The target is UPF0102 protein COT89_01865 from Candidatus Colwellbacteria.

Target sequence: MSKHIGLGRLGENIAVHYLEKEGHRIIERNYRKRYGELDVVALAPDKTLVFVEVKTVSGPEPRIAGEDQMTTSKLKKLRRMAEIYANNEKDLSNRSWRIDLITITTEGKEARVRHYKNI

Starting binder sequence: DEDIKEDENGKKYRPLKYENEMVFNEKLFKRESKKLEEKWEKISEKDKEKREEVREEMEDLFEFFKEVQEWLKERLKEDQ

Predicted starting complex, target first:
């Protein structure tokens, strides 16, 4: 098994750690259906249901993360998945929800996490 | 609309703005480790349950930063 297959999992672990430090409670990870997938589902400190997309960005220079790895088509799919998820969970059906993006970049010996709310 | 920009090809887009940033590096690890060591020293040696909780927190912090280091190493290999 190649080490490269684990890179996305390691990045997700970093993002989850960041979310927990910021007061989120992780509901589940790697929610997958035939019609798509959700990386992380969490509750924000204000109890908003948050669907978090995690992206790693290559290179020493940070890029505007949404433009590099988010398309209008992908965002529409994420919103559809979020709506389905929110409607199918009894305890969550009347809860406000949003989609967030977390990017992780490298800079020397640093992992830089940026959190973009409500994309 | 002042939030709308154009790229070099004239394609319009709205740049995303991050609201929070956190950097995971050796300096942060050392700072967090020191906080846990100070917490450990304030707990009575007789209170084994609270000492075990802090020890678990120390192990969790160490394992997380090992994962950060592993992630950084894997990113450098792919950036070649």
């Amino acid at each position: 098994m190649s080490k490269h297959i684990g890179l996305g999992r390691l990045g997700e672990n970093i993002a989850v750690h960041y979310l927990e430090k910021e007061g989120h409670r992780i509901i589940e990870r790697n929610y997958r259906k035939r019609y798509g997938e959700l990386d992380v589902v969490a509750l924000a400190p204000d109890k908003t249901l948050v669907f978090v997309e995690v992206k790693t960005v290559s290179g020493p220079e940070p890029r505007i993360a949404g433009e590099d790895q988010m398309t209008t088509s992908k965002l529409k799919k994420l919103r559809r998945m979020a709506e389905i998820y929110a409607n199918n969970e009894k305890d969550l059906s009347n809860r406000s929800w949003r989609i967030d993006l977390i990017t992780i970049t490298t800079e020397g010996k640093e992992a830089r996490v940026r959190h973009y709310k409500n994309i | 609309d002042e939030d709308i920009k154009e790229d070099e090809n004239g394609k319009k887009y709205r740049p995303l703005k991050y609201e929070n940033e956190m950097v995971f590096n050796e300096k942060l690890f050392k700072r967090e480790s020191k906080k846990l060591e100070e917490k450990w020293e304030k707990i009575s040696e007789k209170d084994k349950e609270k000492r075990e909780e802090v020890r678990e927190e120390m192990e969790d912090l160490f394992e997380f930063f090992k994962e950060v280091q592993e992630w950084l190493k894997e990113r450098l290999k792919e950036d070649q």

All structures and binding outcomes here come from prediction, not measurement.

## Variant 1

Mutating binder arginine 14 to histidine and glutamate 67 to leucine should make binding much weaker. Position 14 only grazes the target with either side chain. In the binder's second helix, Glu67 rests on target Leu10 and hydrogen-bonds to target Asn13. Leucine still touches Asn13 but cannot form that bond and leaves Leu10, which suggests a polar tip is useful here.

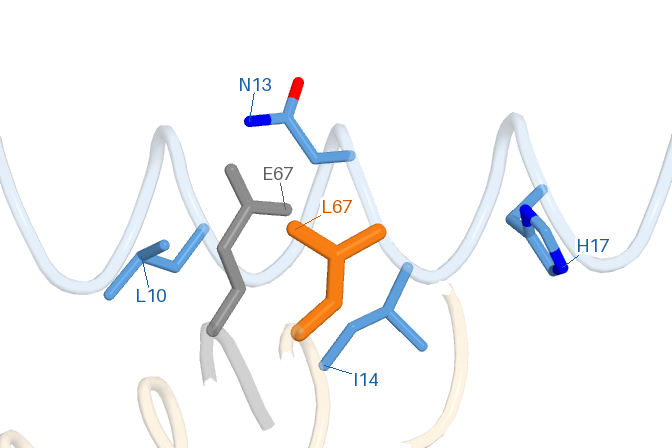
Glutamate 67 to leucine near target Leu10, Asn13, Ile14 and His17, with the old side chain gray, the new one orange and target residues blue. These views use one predicted model apiece and draw its polar contacts as dashes; the text goes by what most predictions agree on, which may be fewer bonds.

## Variant 2

Next to the incumbent, still the starting design, the variant with glutamate 67 to glutamine and leucine 72 to valine is predicted to bind better. Glutamine keeps the Leu10 contact and Asn13 hydrogen bond without carrying a charge. The smaller valine retains target Lys109 but gives up Thr106, Glu110 and Ala111. These contacts do not explain the gain. Both mutations are carried forward.

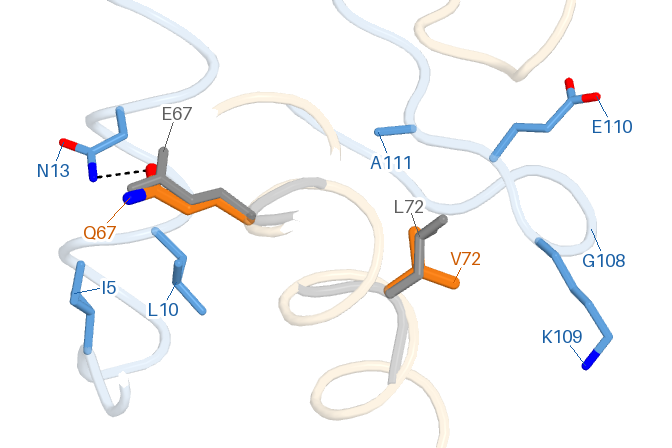
Leucine 72 to valine and glutamate 67 to glutamine, with target Leu10, Asn13, Lys109 and Glu110.

## Variant 3

With phenylalanine 64 to leucine and arginine 75 to glutamate, we expect binding on par with the incumbent's. Both lie in the second helix. Leu64 stays against target His17 and trades Ile14 for Asn13, so a smaller hydrophobic group seems adequate. Glu75 loses target Leu7, keeps Thr106 and hydrogen-bonds to Ser58. The incumbent stays.

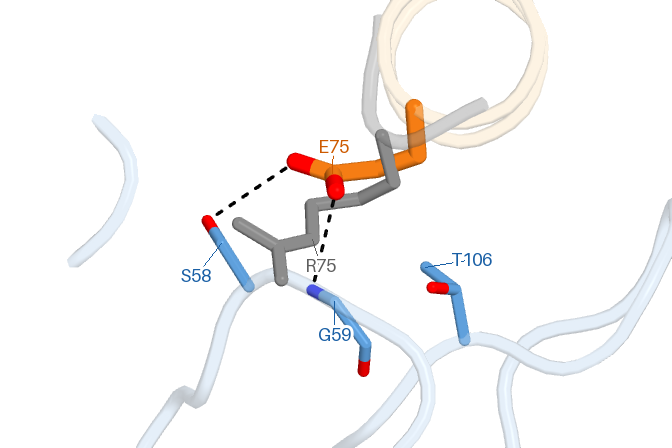
Arginine 75 to glutamate near target Ser58 and Thr106, with the old binder laid onto the new pose.

## Variant 4

If glutamate 8 to arginine and phenylalanine 24 to isoleucine are applied, predicted binding goes down. Binder loop residue 8 loses its salt bridge to target Arg63. In the third strand, the Phe24 ring lies against target Ile14, His17, Tyr18 and Val113. Isoleucine keeps the backbone hydrogen bond to target Ala111, but of those neighbors it reaches only Val113, probably leaving the site underfilled.

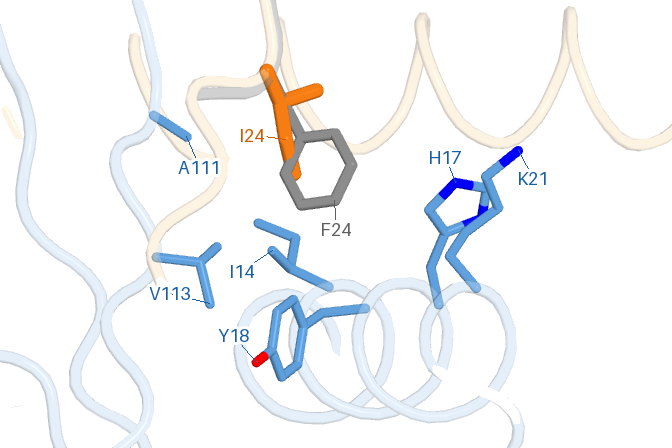
Phenylalanine 24 to isoleucine among target Ile14, His17, Tyr18 and Val113.

## Variant 5

Once glutamate 6 to tyrosine and glutamate 8 to glycine are introduced, the modelled binder holds the target about as before. Position 6 makes no lasting contact either way, and glycine gives up the Arg63 salt bridge. That bridge thus looks dispensable, pointing to position 24 in variant 4, although Arg8 could have carried its own penalty. Neither mutation is kept.

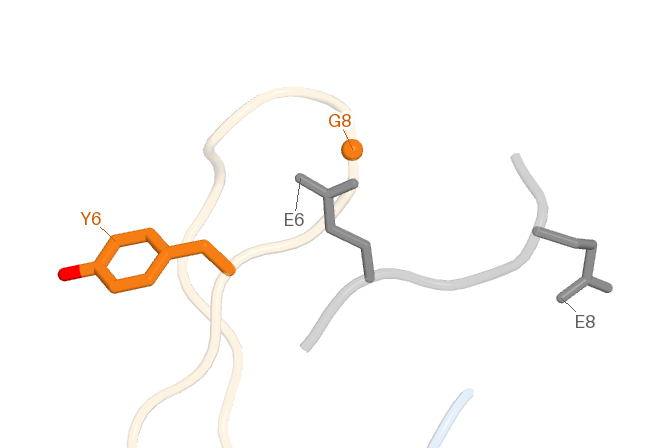
Glutamate 8 to glycine and glutamate 6 to tyrosine, with the old binder laid onto the new pose and no target residue close enough to draw.

## Variant 6

Tyrosine 18 to isoleucine with phenylalanine 64 to serine yields a far looser binder in the prediction. In its loop, binder Ile18 meets target Arg114 and Tyr116 just as tyrosine does. Small, polar Ser64 leaves target Ile14 and His17 and merely brushes Leu10 and Asn13. Since leucine is tolerated there, lost hydrophobic bulk is the likelier cause.

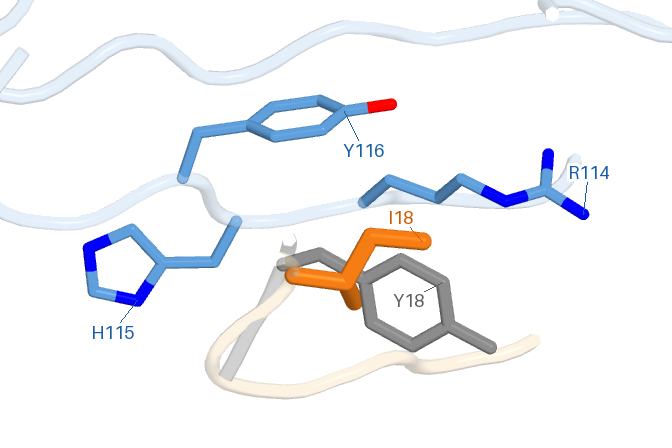
Tyrosine 18 to isoleucine beside target Arg114, His115 and Tyr116.

## Variant 7

Adding lysine 17 to arginine and glutamate 19 to proline should make little difference to binding. Loop position 17 skims target Tyr116 in both forms. Proline, lacking an amide hydrogen, loses the third strand's backbone bond to target His115 and shifts from Lys117 to Arg114 and Tyr116, which binder Tyr18 vacates. This end of the strand appears adaptable. The incumbent is retained.

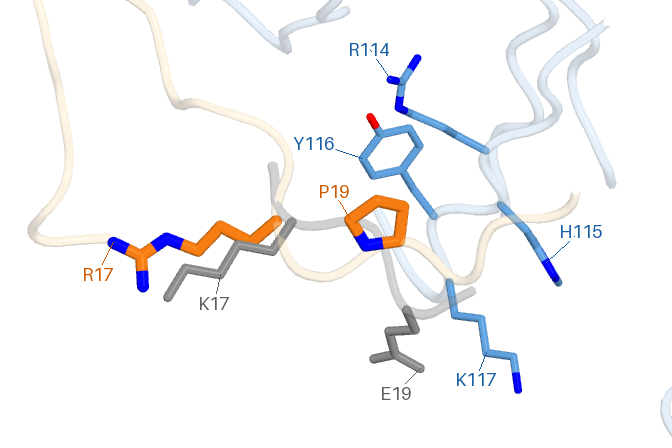
Glutamate 19 to proline and lysine 17 to arginine along target Arg114 to Lys117.

## Variant 8

The variant with aspartate 7 to tyrosine and proline 15 to leucine is predicted to bind about as well as the incumbent. First-strand Asp7 forms a salt bridge with target Arg63 but also sits near the like-charged Asp68. Tyrosine drops both interactions, which may offset each other. Leu15 only just reaches target Glu67. Neither is adopted.

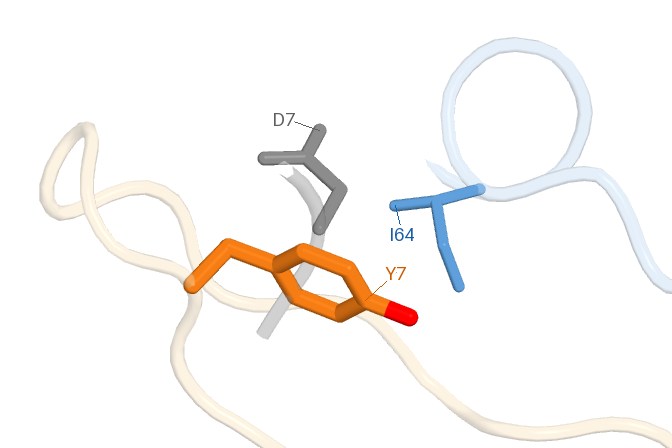
Aspartate 7 to tyrosine near target Ile64, with the old binder laid onto the new pose.

## Variant 9

For aspartate 7 to threonine with glutamate 70 to glutamine, expected binding is level with the incumbent's. Thr7 likewise loses the Arg63 bridge. In the second helix, Gln70 leans on target Leu10 as glutamate does, so this contact probably needs no charge. The incumbent stands.

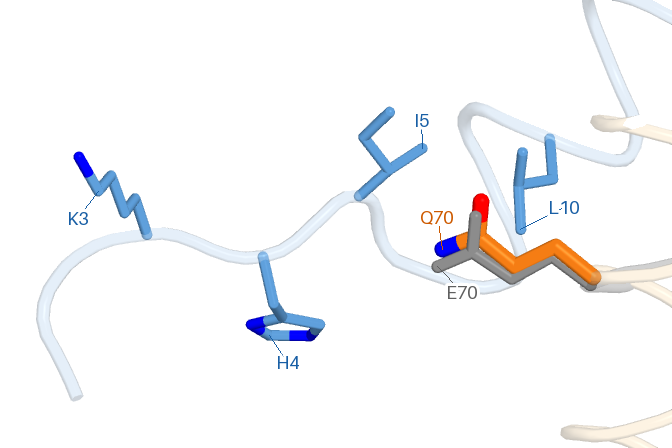
Glutamate 70 to glutamine near target Lys3, His4, Ile5 and Leu10.

## Variant 10

If lysine 11 becomes histidine and glutamate 21 becomes isoleucine, computed binding falls. Second-strand Lys11 pairs with target Asp68, whereas histidine finds no steady partner. Third-strand Glu21 forms salt bridges with target Arg112 and Arg114, while isoleucine merely touches Arg114. Lost charge pairing plausibly explains the decline, though the positions cannot be separated.

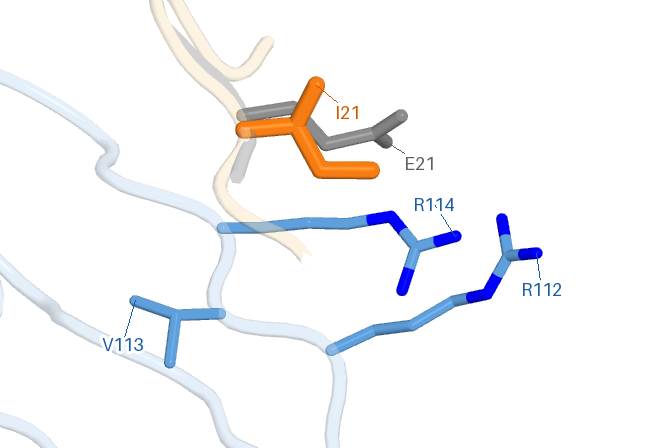
Glutamate 21 to isoleucine beside target Arg112, Val113 and Arg114.

## Variant 11

With proline 15 to alanine and leucine 28 to tyrosine, the binder is predicted to grip the target more tightly. In the first helix, Leu28 makes no lasting contact, but the longer, hydroxyl-bearing tyrosine hydrogen-bonds to target His17. Ala15 stays off the target, yet neighboring binder Arg14 gains packing and a backbone hydrogen bond with target Ile64, perhaps because removing proline frees the second strand. Either could contribute, and both join the incumbent.

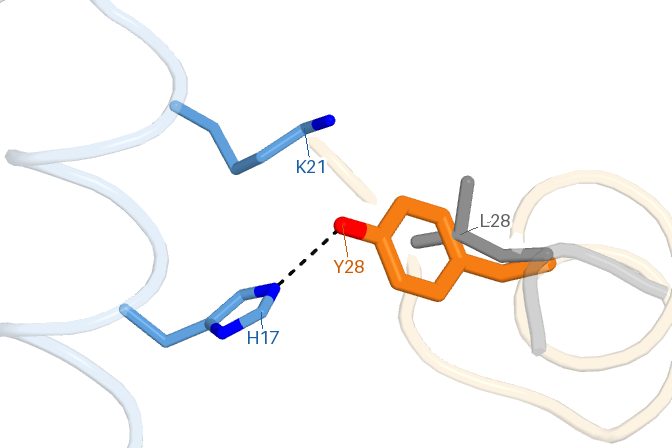
Leucine 28 to tyrosine near target His17 and Lys21.

## Variant 12

Glutamate 19 to aspartate with arginine 75 to glutamate yields a binder predicted to match the incumbent. Asp19 keeps the backbone bond to target His115 and adds a hydrogen bond to the Lys117 backbone. Glu75 still lies against target Leu7, Thr56 and Thr106 but loses arginine's hydrogen bond to Ser58. Charge again seems unimportant at position 75. Both mutations are set aside.

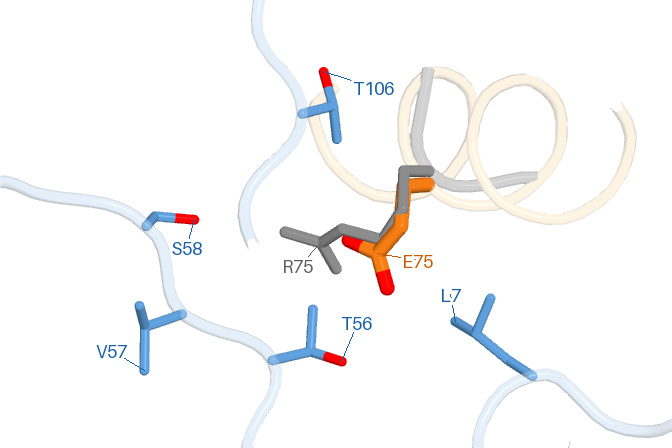
Arginine 75 to glutamate among target Leu7, Thr56, Ser58 and Thr106.

## Variant 13

Mutating glutamate 21 to aspartate and phenylalanine 64 to glycine should weaken binding sharply. Asp21 preserves the salt bridges to target Arg112 and Arg114. Glycine loses the packing against target Ile14 and His17 and may also destabilize the binder's helix. As with serine, the evidence points toward position 64.

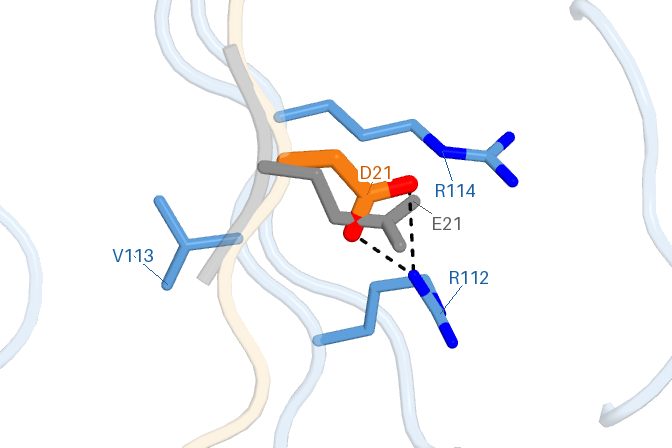
Glutamate 21 to aspartate beside target Arg112 and Arg114.

## Variant 14

Compared with the incumbent, the variant with lysine 5 to arginine and glutamate 19 to aspartate binds equally well in the model. Position 5 has no steady target contact in either form. Asp19 again adds its bond to the target's Lys117 backbone, without evident benefit. The incumbent remains.

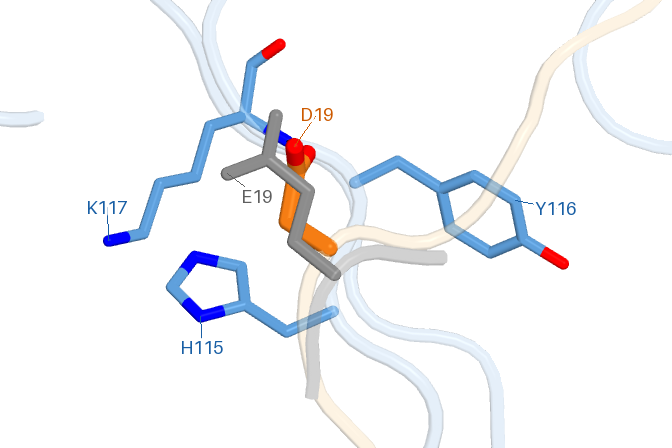
Glutamate 19 to aspartate beside target His115, Tyr116 and Lys117.

## Variant 15

For lysine 12 to proline with tyrosine 13 to methionine, we expect binding similar to the incumbent's. Pro12 loses lysine's glancing contact with the target's Ala65 to Glu67 loop region, and Met13 exchanges target Arg63 and Ala65 for Gly66. These second-strand side chains appear to contribute little. Neither mutation is retained.

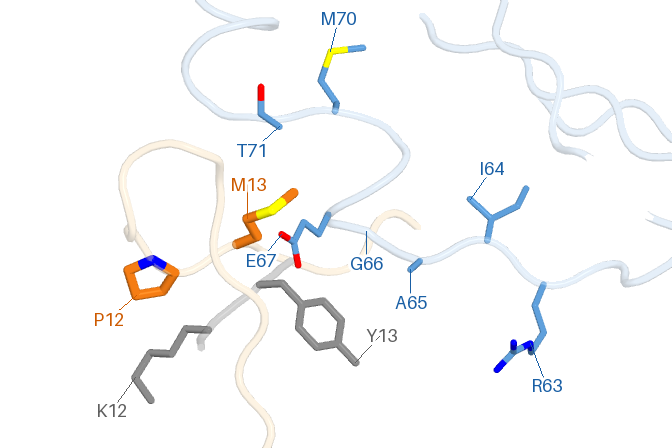
Tyrosine 13 to methionine and lysine 12 to proline along target Arg63 to Glu67.

## Variant 16

If leucine 16 to isoleucine and arginine 75 to lysine are applied, predicted binding stays flat. Loop residue Ile16 keeps target Ile64 and Tyr116 but loses Pro62 and Ile119. Lys75 still meets target Leu7 and Thr106, and binder Asp79 takes over the hydrogen bond to Ser58. These conservative swaps seem tolerated, and the incumbent holds.

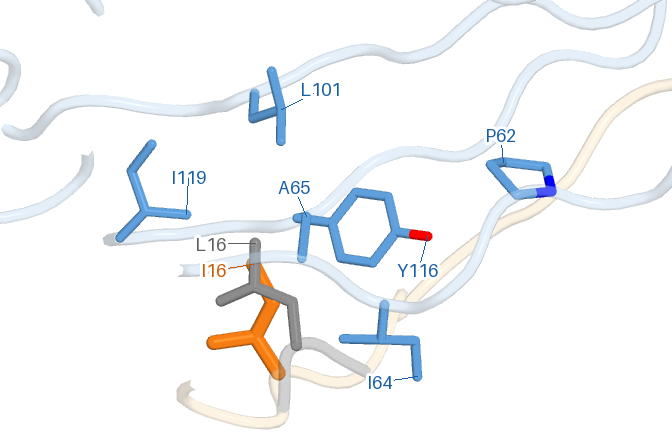
Leucine 16 to isoleucine among target Pro62, Ile64, Tyr116 and Ile119.

## Variant 17

Once phenylalanine 24 to tryptophan and valine 72 to alanine are introduced, the binder is predicted to bind much more loosely. Tryptophan keeps target His17 and Tyr18 but leaves Ile14 and Val113 for Lys21, and binder Tyr28 loses its bond to His17. Ala72 retains target Lys109 but not Glu110. The larger ring probably fits poorly, though alanine may share responsibility.

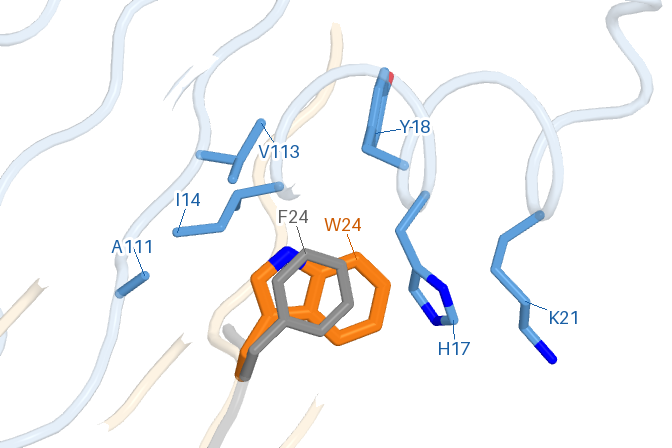
Phenylalanine 24 to tryptophan among target Ile14, His17, Tyr18, Lys21 and Val113.

## What the target wants

The best design is variant 11, which carries proline 15 to alanine, leucine 28 to tyrosine, glutamate 67 to glutamine and leucine 72 to valine. It is predicted to bind far better than the start, with a confidently modelled interface.

Final sequence: DEDIKEDENGKKYRALKYENEMVFNEKYFKRESKKLEEKWEKISEKDKEKREEVREEMEDLFEFFKQVQEWVKERLKEDQ

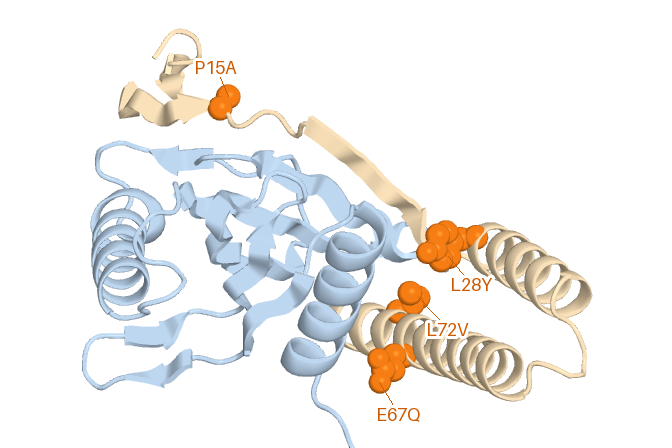
The final complex, with the target pale blue, the binder pale orange and side chains that differ from the start as orange spheres.

The predictions favor a binder whose third strand pairs through its backbone with target Ala111, Val113 and His115, while a helix covers target Leu7, Leu10 and Ile14. Binder Trp71 packs extensively there, although no variant tests it.

Because every mutation comes with a partner, side-chain preferences are inferences. The models favor phenylalanine at binder position 24, a sizeable hydrophobic residue at 64 and an acid at 21 facing the target's arginines. They also favor glutamine at 67 with valine at 72, and tyrosine at 28, reaching target His17, with alanine at 15. Positions 7, 19 and 75 accept varied chemistry.

The changes to avoid are those accompanying weaker predicted binding: isoleucine or tryptophan at 24, serine or glycine at 64, leucine at 67, and losing the charges at 11 and 21 together.